# Editing a nanobody against FK506-binding protein 1

The surface this nanobody covers on FK506-binding protein 1 from *Aspergillus oryzae* is a pocket lined with aromatic and aliphatic side chains, with loops and charged residues around its rim. The nanobody's third binding loop, CDR3, reaches into the pocket, while CDR1 and CDR2 rest against a neighboring target loop.

Target sequence: MGVERKIITRGSGPSPASGDKVSIHYTGWIYDPKKANKGFQGKQFDSSRSPGRGPLVVNIGQGKVIKGWDEGVMQMSLGEKSTLTITPDYGYGDKAAGKIPANSTLIFEVELLKIN

Starting nanobody: QVQLVESGGGLVQAGGSLRLSCAASGSTFSFDVMGWYRQAPGKQRELVAAIIGDSITNYADSVKGRFTISRGNAKNTVYLQMNSLSVEDTAVYYCAAQHFIGPVLDPPEEQMAYWGQGTQVTVSS

The two are predicted to dock like this:
């Protein structure tokens, strides 16, 4: 509820605790119910893997990222790659966030590269 | 080409107010993330406030309730209203911008693509 995690590739290391510095590659899409055959991935709004970009480095569990990330990433193990499906209340809510429309469900593919 | 220019800094007495302005030039597109960072002498630069889109805001705990970030009418313009200033607010204040949003609410400075030169705010007791 709020964030659903589906493991793509299992990790083998520890999970981050609140406050840990994590390094994460991600790609984000707007959820599109018409795209079931593509994991509901609608329009891509961002990727850390784009040329000239690198992993996001942030302290997790501290409200630095949307709630779905704070909760979802702390469940991941080091090296894990997963899909996080995030309802609006765990995302950006009822306000548009640049190219993300108001009340969007978000899909992120995330890979936990480093803890601390 | 893209330049961010801060204005509105200066000397102010403790308890006073200042309003900082930041405007981007050389860009025809909107920056989805804009924010204010500050660096006090001997300290690391820290986020003060961020605005995502037009209305999603986040603040450092030390400024909550005293500072307000807002968008201006002109594209890529932001303000920082600073009330109830204290000596601990003395710093160089930098405007920063990025057009990638990712999952962030409190953007780490390493993710910001464009930076202003900074404006000095000095709060006297």
């Amino acid at each position: 509820m709020g964030v659903e995690r589906k493991i793509i590739t299992r990790g083998s290391g520890p999970s981050p605790a609140s406050g840990d510095k994590v390094s994460i590659h991600y790609t984000g899409w707007i959820y599109d119910p018409k795209k079931a055959n593509k994991g509901f991935q609608g329009k891509q709004f961002d990727s850390s893997r784009s040329p000239g970009r690198g992993p996001l480095v942030v302290n997790i569990g501290q409200g630095k990222v949307i709630k779905g990330w704070d909760e979802g990433v702390m469940q991941m193990s080091l090296g894990e790659k997963s899909t996080l499906t995030i309802t609006p209340d765990y995302g950006y809510g009822d306000k548009a966030a640049g190219k993300i429309p108001a009340n969007s469900t978000l899909i992120f593919e995330v890979e936990l590269l480093k803890i601390n | 080409q893209v330049q961010l220019v801060e204005s509105g800094g200066g000397l102010v007495q403790a308890g006073g107010s200042l309003r900082l302005s930041c405007a981007a030039s050389g860009s025809t597109f909107s920056f989805d993330v804009m924010g204010w960072y500050r660096q006090a002498p001997g300290k690391q630069r820290e986020l003060v406030a961020a605005i995502i889109g037009d209305s999603i805001t986040n603040y450092a705990d030390s400024v909550k309730g005293r500072f307000t970030i807002s968008r201006g009418n002109a594209k890529n313009t932001v303000y920082l209203q600073m009330n109830s200033l204290s000596v601990e607010d003395t710093a160089v204040y930098y405007c920063a911008a990025q057009h990638f949003i990712g999952p962030v609410l409190d953007p780490p400075e390493e993710q910001m693509a464009y930076w202003g030169q900074g404006t000095q705010v000095t709060v006297s007791s």

Residues are numbered sequentially along each chain, with no antibody numbering scheme. The structures are computed, and each change in binding reflects how a prediction model rates the interface, not a measurement. Each mutant is built on and compared with the best design so far, called the template.

## P103F

What happens when the proline in the middle of CDR3 becomes phenylalanine? P103F is predicted to bind far worse, so the starting design remains the template.

P103 sits among the target's Y26, L56, V65, I66, W69 and F108, and forms a backbone hydrogen bond with I66. Phenylalanine keeps all of these, but its neighbors shift. Binder I101 loses target F45 and Y92, and binder F100 trades target R53 for F45, A97 and G98. The larger ring, or the loss of proline's backbone constraint, probably disturbs how the loop sits.

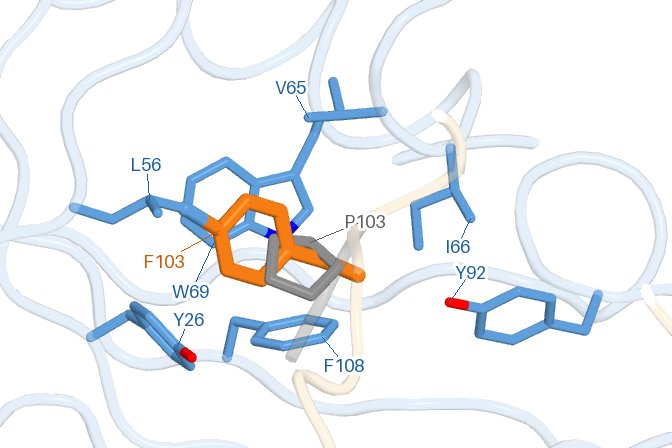
P103F, with the old side chain gray, the new one orange, and target residues including Y26, W69 and F108 blue. Throughout, dashed lines are the polar contacts of just the one model drawn; the text counts only contacts that most of the models share.

## D32V/P103L

How does leucine fare at 103, together with a valine in CDR1? D32V/P103L scores below the template and is dropped.

V32 still touches target G98 but cannot make aspartate's salt bridge to K99. L103 keeps the pocket contacts and adds a backbone hydrogen bond to target Y92. Once again, though, binder F100 leaves target R53 and binder I101 leaves target F45. Neither edit is tested alone, but the repeated shift suggests that proline offers a shape that hydrophobicity cannot replace.

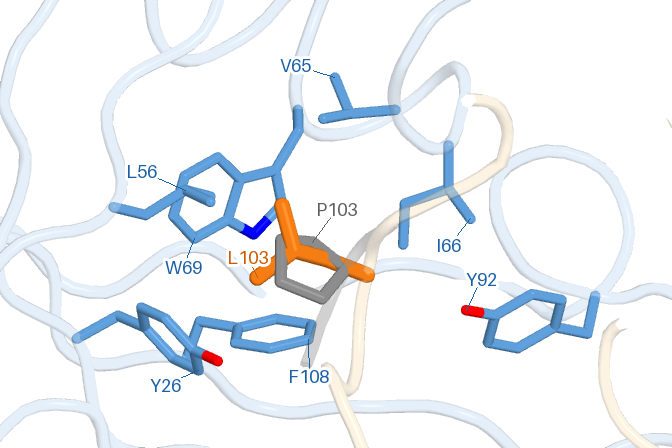
P103L among target residues including Y26, I66, W69 and Y92.

## D32T

What if only position 32 changes, this time to threonine? D32T is predicted to bind about as well as the template, which stays in place.

Threonine keeps the contact with target G98 and loses the salt bridge to K99, while binder I101 picks up target I100. The salt bridge seems to be worth little, as is common where water competes for the charges.

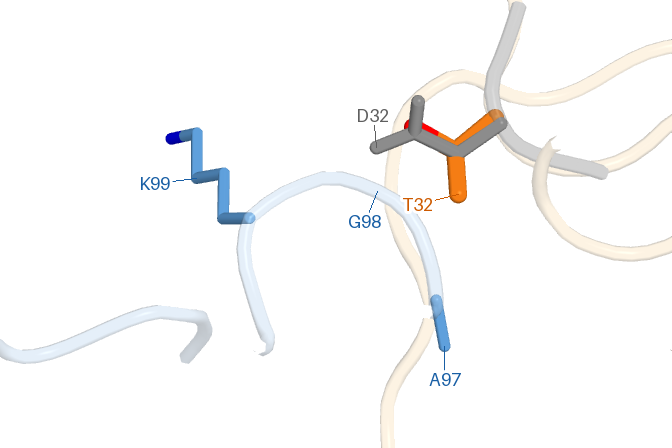
D32T beside target A97, G98 and K99.

## F100H

Does it matter which ring CDR3 carries at position 100? F100H is expected to enhance affinity slightly, and it becomes the template.

Phenylalanine lies against the target's D46 and R53, charged residues to which it can offer no conventional side-chain hydrogen bond. Histidine keeps that packing and hydrogen bonds to both. A polar ring plausibly suits this part of the rim better.

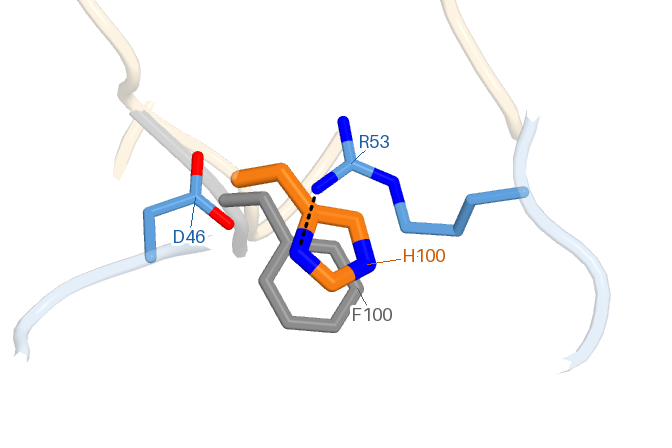
F100H with target D46 and R53.

## L105I

What comes of swapping the CDR3 leucine at 105 for its isomer? L105I scores level with the template and is not kept.

Both side chains lean on target V65, I66 and Y92, and the backbone hydrogen bond with target K64 persists. Binder P103 gains a backbone hydrogen bond to target Y92, with no evident benefit. The site appears indifferent to where the side chain branches.

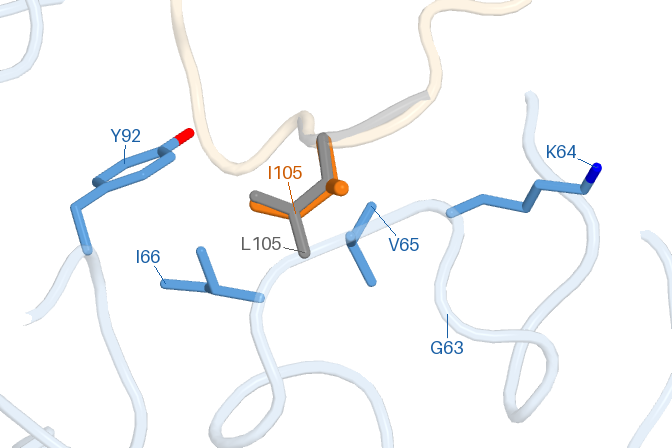
L105I near target K64, V65, I66 and Y92.

## V104I/D106I

How does CDR3 respond to isoleucines at 104 and 106? By the model, V104I/D106I is slightly more likely to bind, and both edits join F100H in the template.

Like valine, I104 touches target L56 and hydrogen bonds through its backbone to Y92. I106 gives up aspartate's salt bridge with target K64 but retains the packing and backbone hydrogen bond there. Extra nonpolar surface against L56 or the lysine's hydrocarbon stem may help, but no new contact explains the gain, and neither edit can claim it alone.

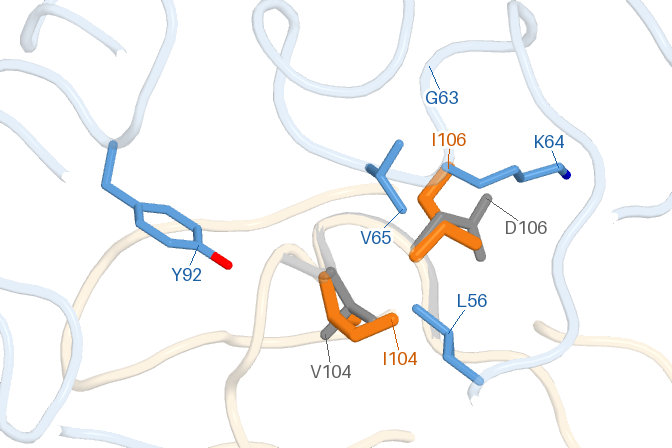
V104I/D106I with target L56, K64, V65 and Y92.

## L105I between isoleucines

Does L105I behave differently now that both its neighbors have changed? Predicted binding is again essentially unchanged, so leucine stays.

I105 keeps the backbone bond to target K64 and the packing against V65, I66 and Y92, and now also rests on K64. Elsewhere, binder H100 packs more steadily against target D46, and the P103 backbone again bonds to target Y92. A longer list of contacts need not mean a better design.

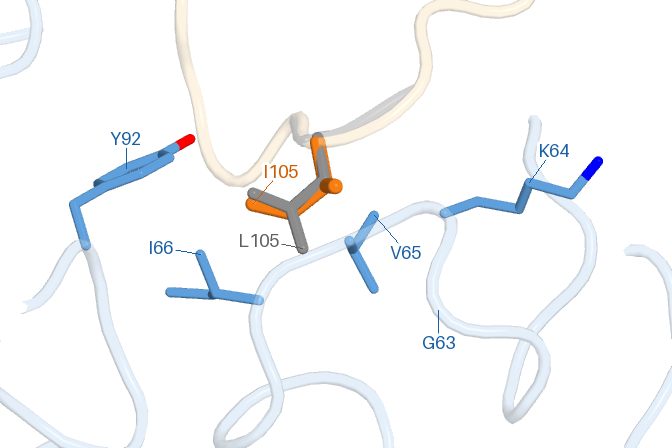
L105I in the V104I/D106I background, beside target K64, V65, I66 and Y92.

## I56V/I106D

What about shortening a CDR2 side chain while returning aspartate to 106? I56V/I106D has no clear effect on expected affinity, and the template is retained.

Binder V56 reaches the same target residues as isoleucine: Y92, K95 and A97. Nearby, binder S55 gains contact with target K95 and a hydrogen bond to the A96 backbone, while target A97 exchanges binder I101 for I52. D106 restores the salt bridge to target K64. Either both edits are close to neutral or their effects cancel.

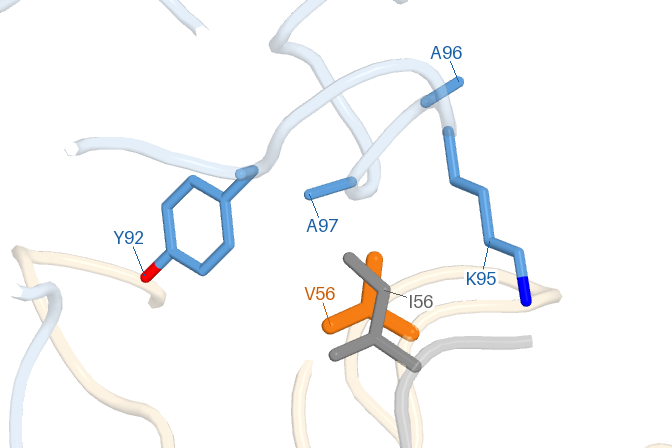
I56V against target Y92, K95, A96 and A97.

## S55W/G102Y

What do large aromatic residues do in place of a CDR2 serine and a CDR3 glycine? S55W/G102Y is predicted to destabilize the complex severely and is discarded.

S55 only grazes target K95, whereas tryptophan lies against K95 and A96 and hydrogen bonds to the A96 backbone. G102 uses its backbone to bond with target D46 and Y92. Tyrosine preserves those bonds, adds packing with Y26, L56 and R53, and hydrogen bonds to R53.

However, binder I56 loses target K95 and A97, and binder I101 loses target Y92 while gaining G98. The added bulk seems to displace existing packing, though either edit could be responsible.

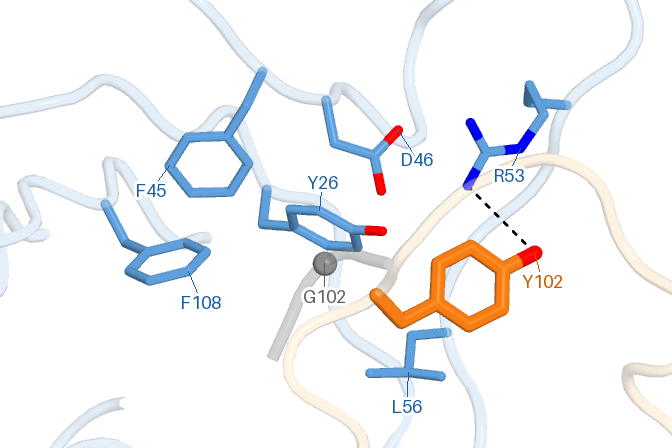
G102Y among target residues including Y26, D46, R53 and L56.

## S55Q/G102N

And if the same positions receive smaller, polar amides? S55Q/G102N also scores far below the template and is set aside.

The model cannot place this nanobody reliably, so its contacts cannot explain the result. Both mutants at these positions remove a glycine next to P103, where a tight fit or an unusual backbone turn could exclude side chains. That makes 102 the likelier culprit, but 55 changes in both as well.

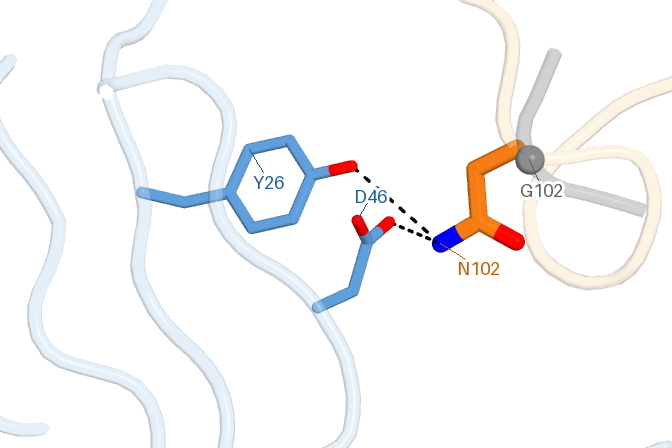
G102N near target Y26 and D46, with the old binder laid onto the new pose.

## I106V

Does side-chain size matter at CDR3 position 106? I106V is predicted to bind neither better nor worse, and isoleucine remains.

Valine reproduces both the packing against target K64 and the backbone hydrogen bond to it. The extra carbon of isoleucine apparently adds little.

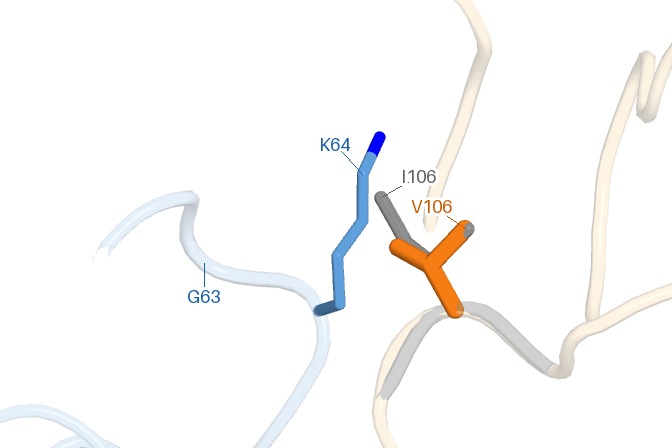
I106V next to target G63 and K64.

## Q98R/I101T

How does CDR3 take an arginine at 98 and a threonine at 101? Q98R/I101T is predicted to bind better, and both edits enter the template.

The contacts do not readily explain why. Binder Q98 has no consistent target partner, and arginine puts its positive charge near target R53, which should be repulsive. I101 packs against target F45, Y92 and A97, while the smaller threonine only brushes D46, Y92, A97, G98 and I100. Binder H100 rests against target D46 but loses its hydrogen bonds to D46 and R53.

Arginine may feel a longer-range attraction to D46, or threonine may relieve crowding. The pair cannot separate these possibilities.

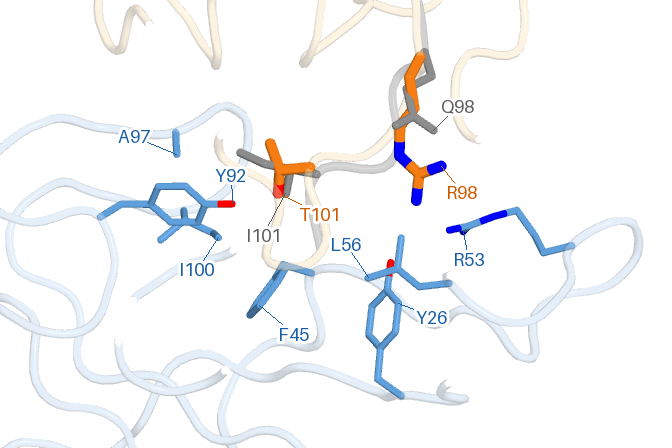
Q98R/I101T with target residues including F45, R53, Y92 and A97.

## L105V

What follows from trimming CDR3 position 105 to valine? L105V leaves the modelled stability of the complex about the same and is not adopted.

The shorter side chain no longer reaches target Y92, but it holds on to V65 and I66, and the backbone bond with K64 survives. Contact with Y92 from this position looks dispensable.

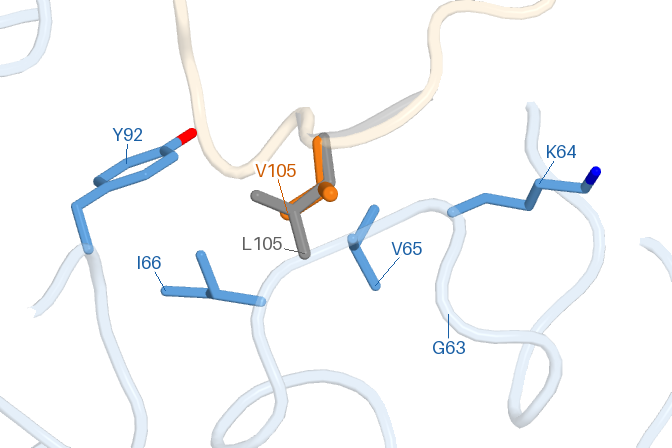
L105V beside target K64, V65, I66 and Y92.

## H100F/I106E

What if phenylalanine returns to 100 and glutamate takes 106? H100F/I106E scores on a par with the template, which is kept.

Where histidine touches target D46 and R53, F100 touches D46 and K99. E106 adds a salt bridge to the existing contacts with target K64. Binder R98 gains a salt bridge to target D46 and a hydrogen bond to Y26, and binder D32 bonds to the target K99 backbone, but P103 loses its packing with target I66. Together these changes bring no net predicted gain.

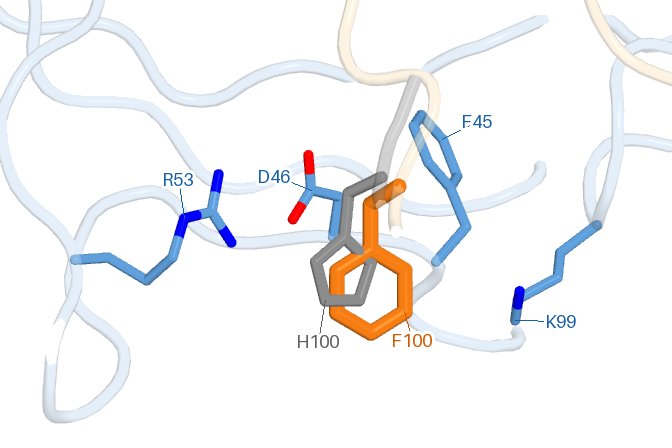
H100F with target F45, D46, R53 and K99.

## What this target wants from a binder

The best design carries Q98R/F100H/I101T/V104I/D106I. It is predicted to bind far better than the starting nanobody, and the model is confident in its interface.

Final sequence: QVQLVESGGGLVQAGGSLRLSCAASGSTFSFDVMGWYRQAPGKQRELVAAIIGDSITNYADSVKGRFTISRGNAKNTVYLQMNSLSVEDTAVYYCAARHHTGPILIPPEEQMAYWGQGTQVTVSS

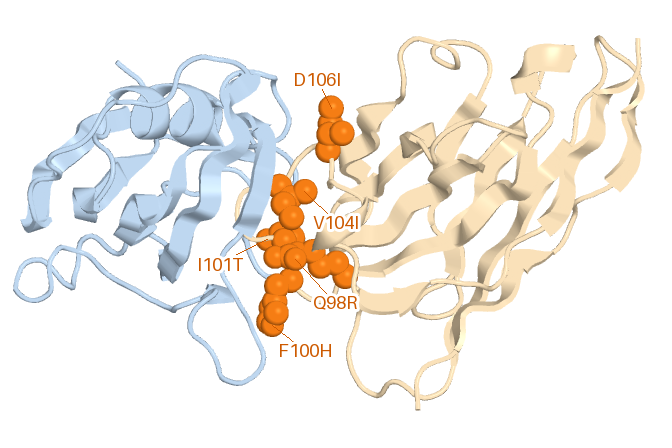
The whole final complex, with the target pale blue, the binder pale orange and the side chains that differ from the start as orange spheres.

The predictions favor an interface carried by binder positions 102 to 106. Proline at 103 fills the hydrophobic pocket, and the backbone of this stretch hydrogen bonds to target D46, K64, I66 and Y92. Medium-sized aliphatic residues suit 104 and 105, with leucine, isoleucine and valine all comparable at 105. Position 106 accepts aliphatic or acidic side chains, probably because its backbone does much of the work.

At the rim, the model prefers R98 and T101 as a pair. Histidine at 100 has a slight edge when tested alone, though phenylalanine is tolerated in a later combination. Isoleucine or valine at binder 56 covers target Y92, K95 and A97, and salt bridges to target K64 and K99 appear optional.

The edits to avoid, by these predictions, are larger hydrophobic residues at 103 and the joint replacement of S55 and G102 with bigger side chains, even when they add contacts of their own.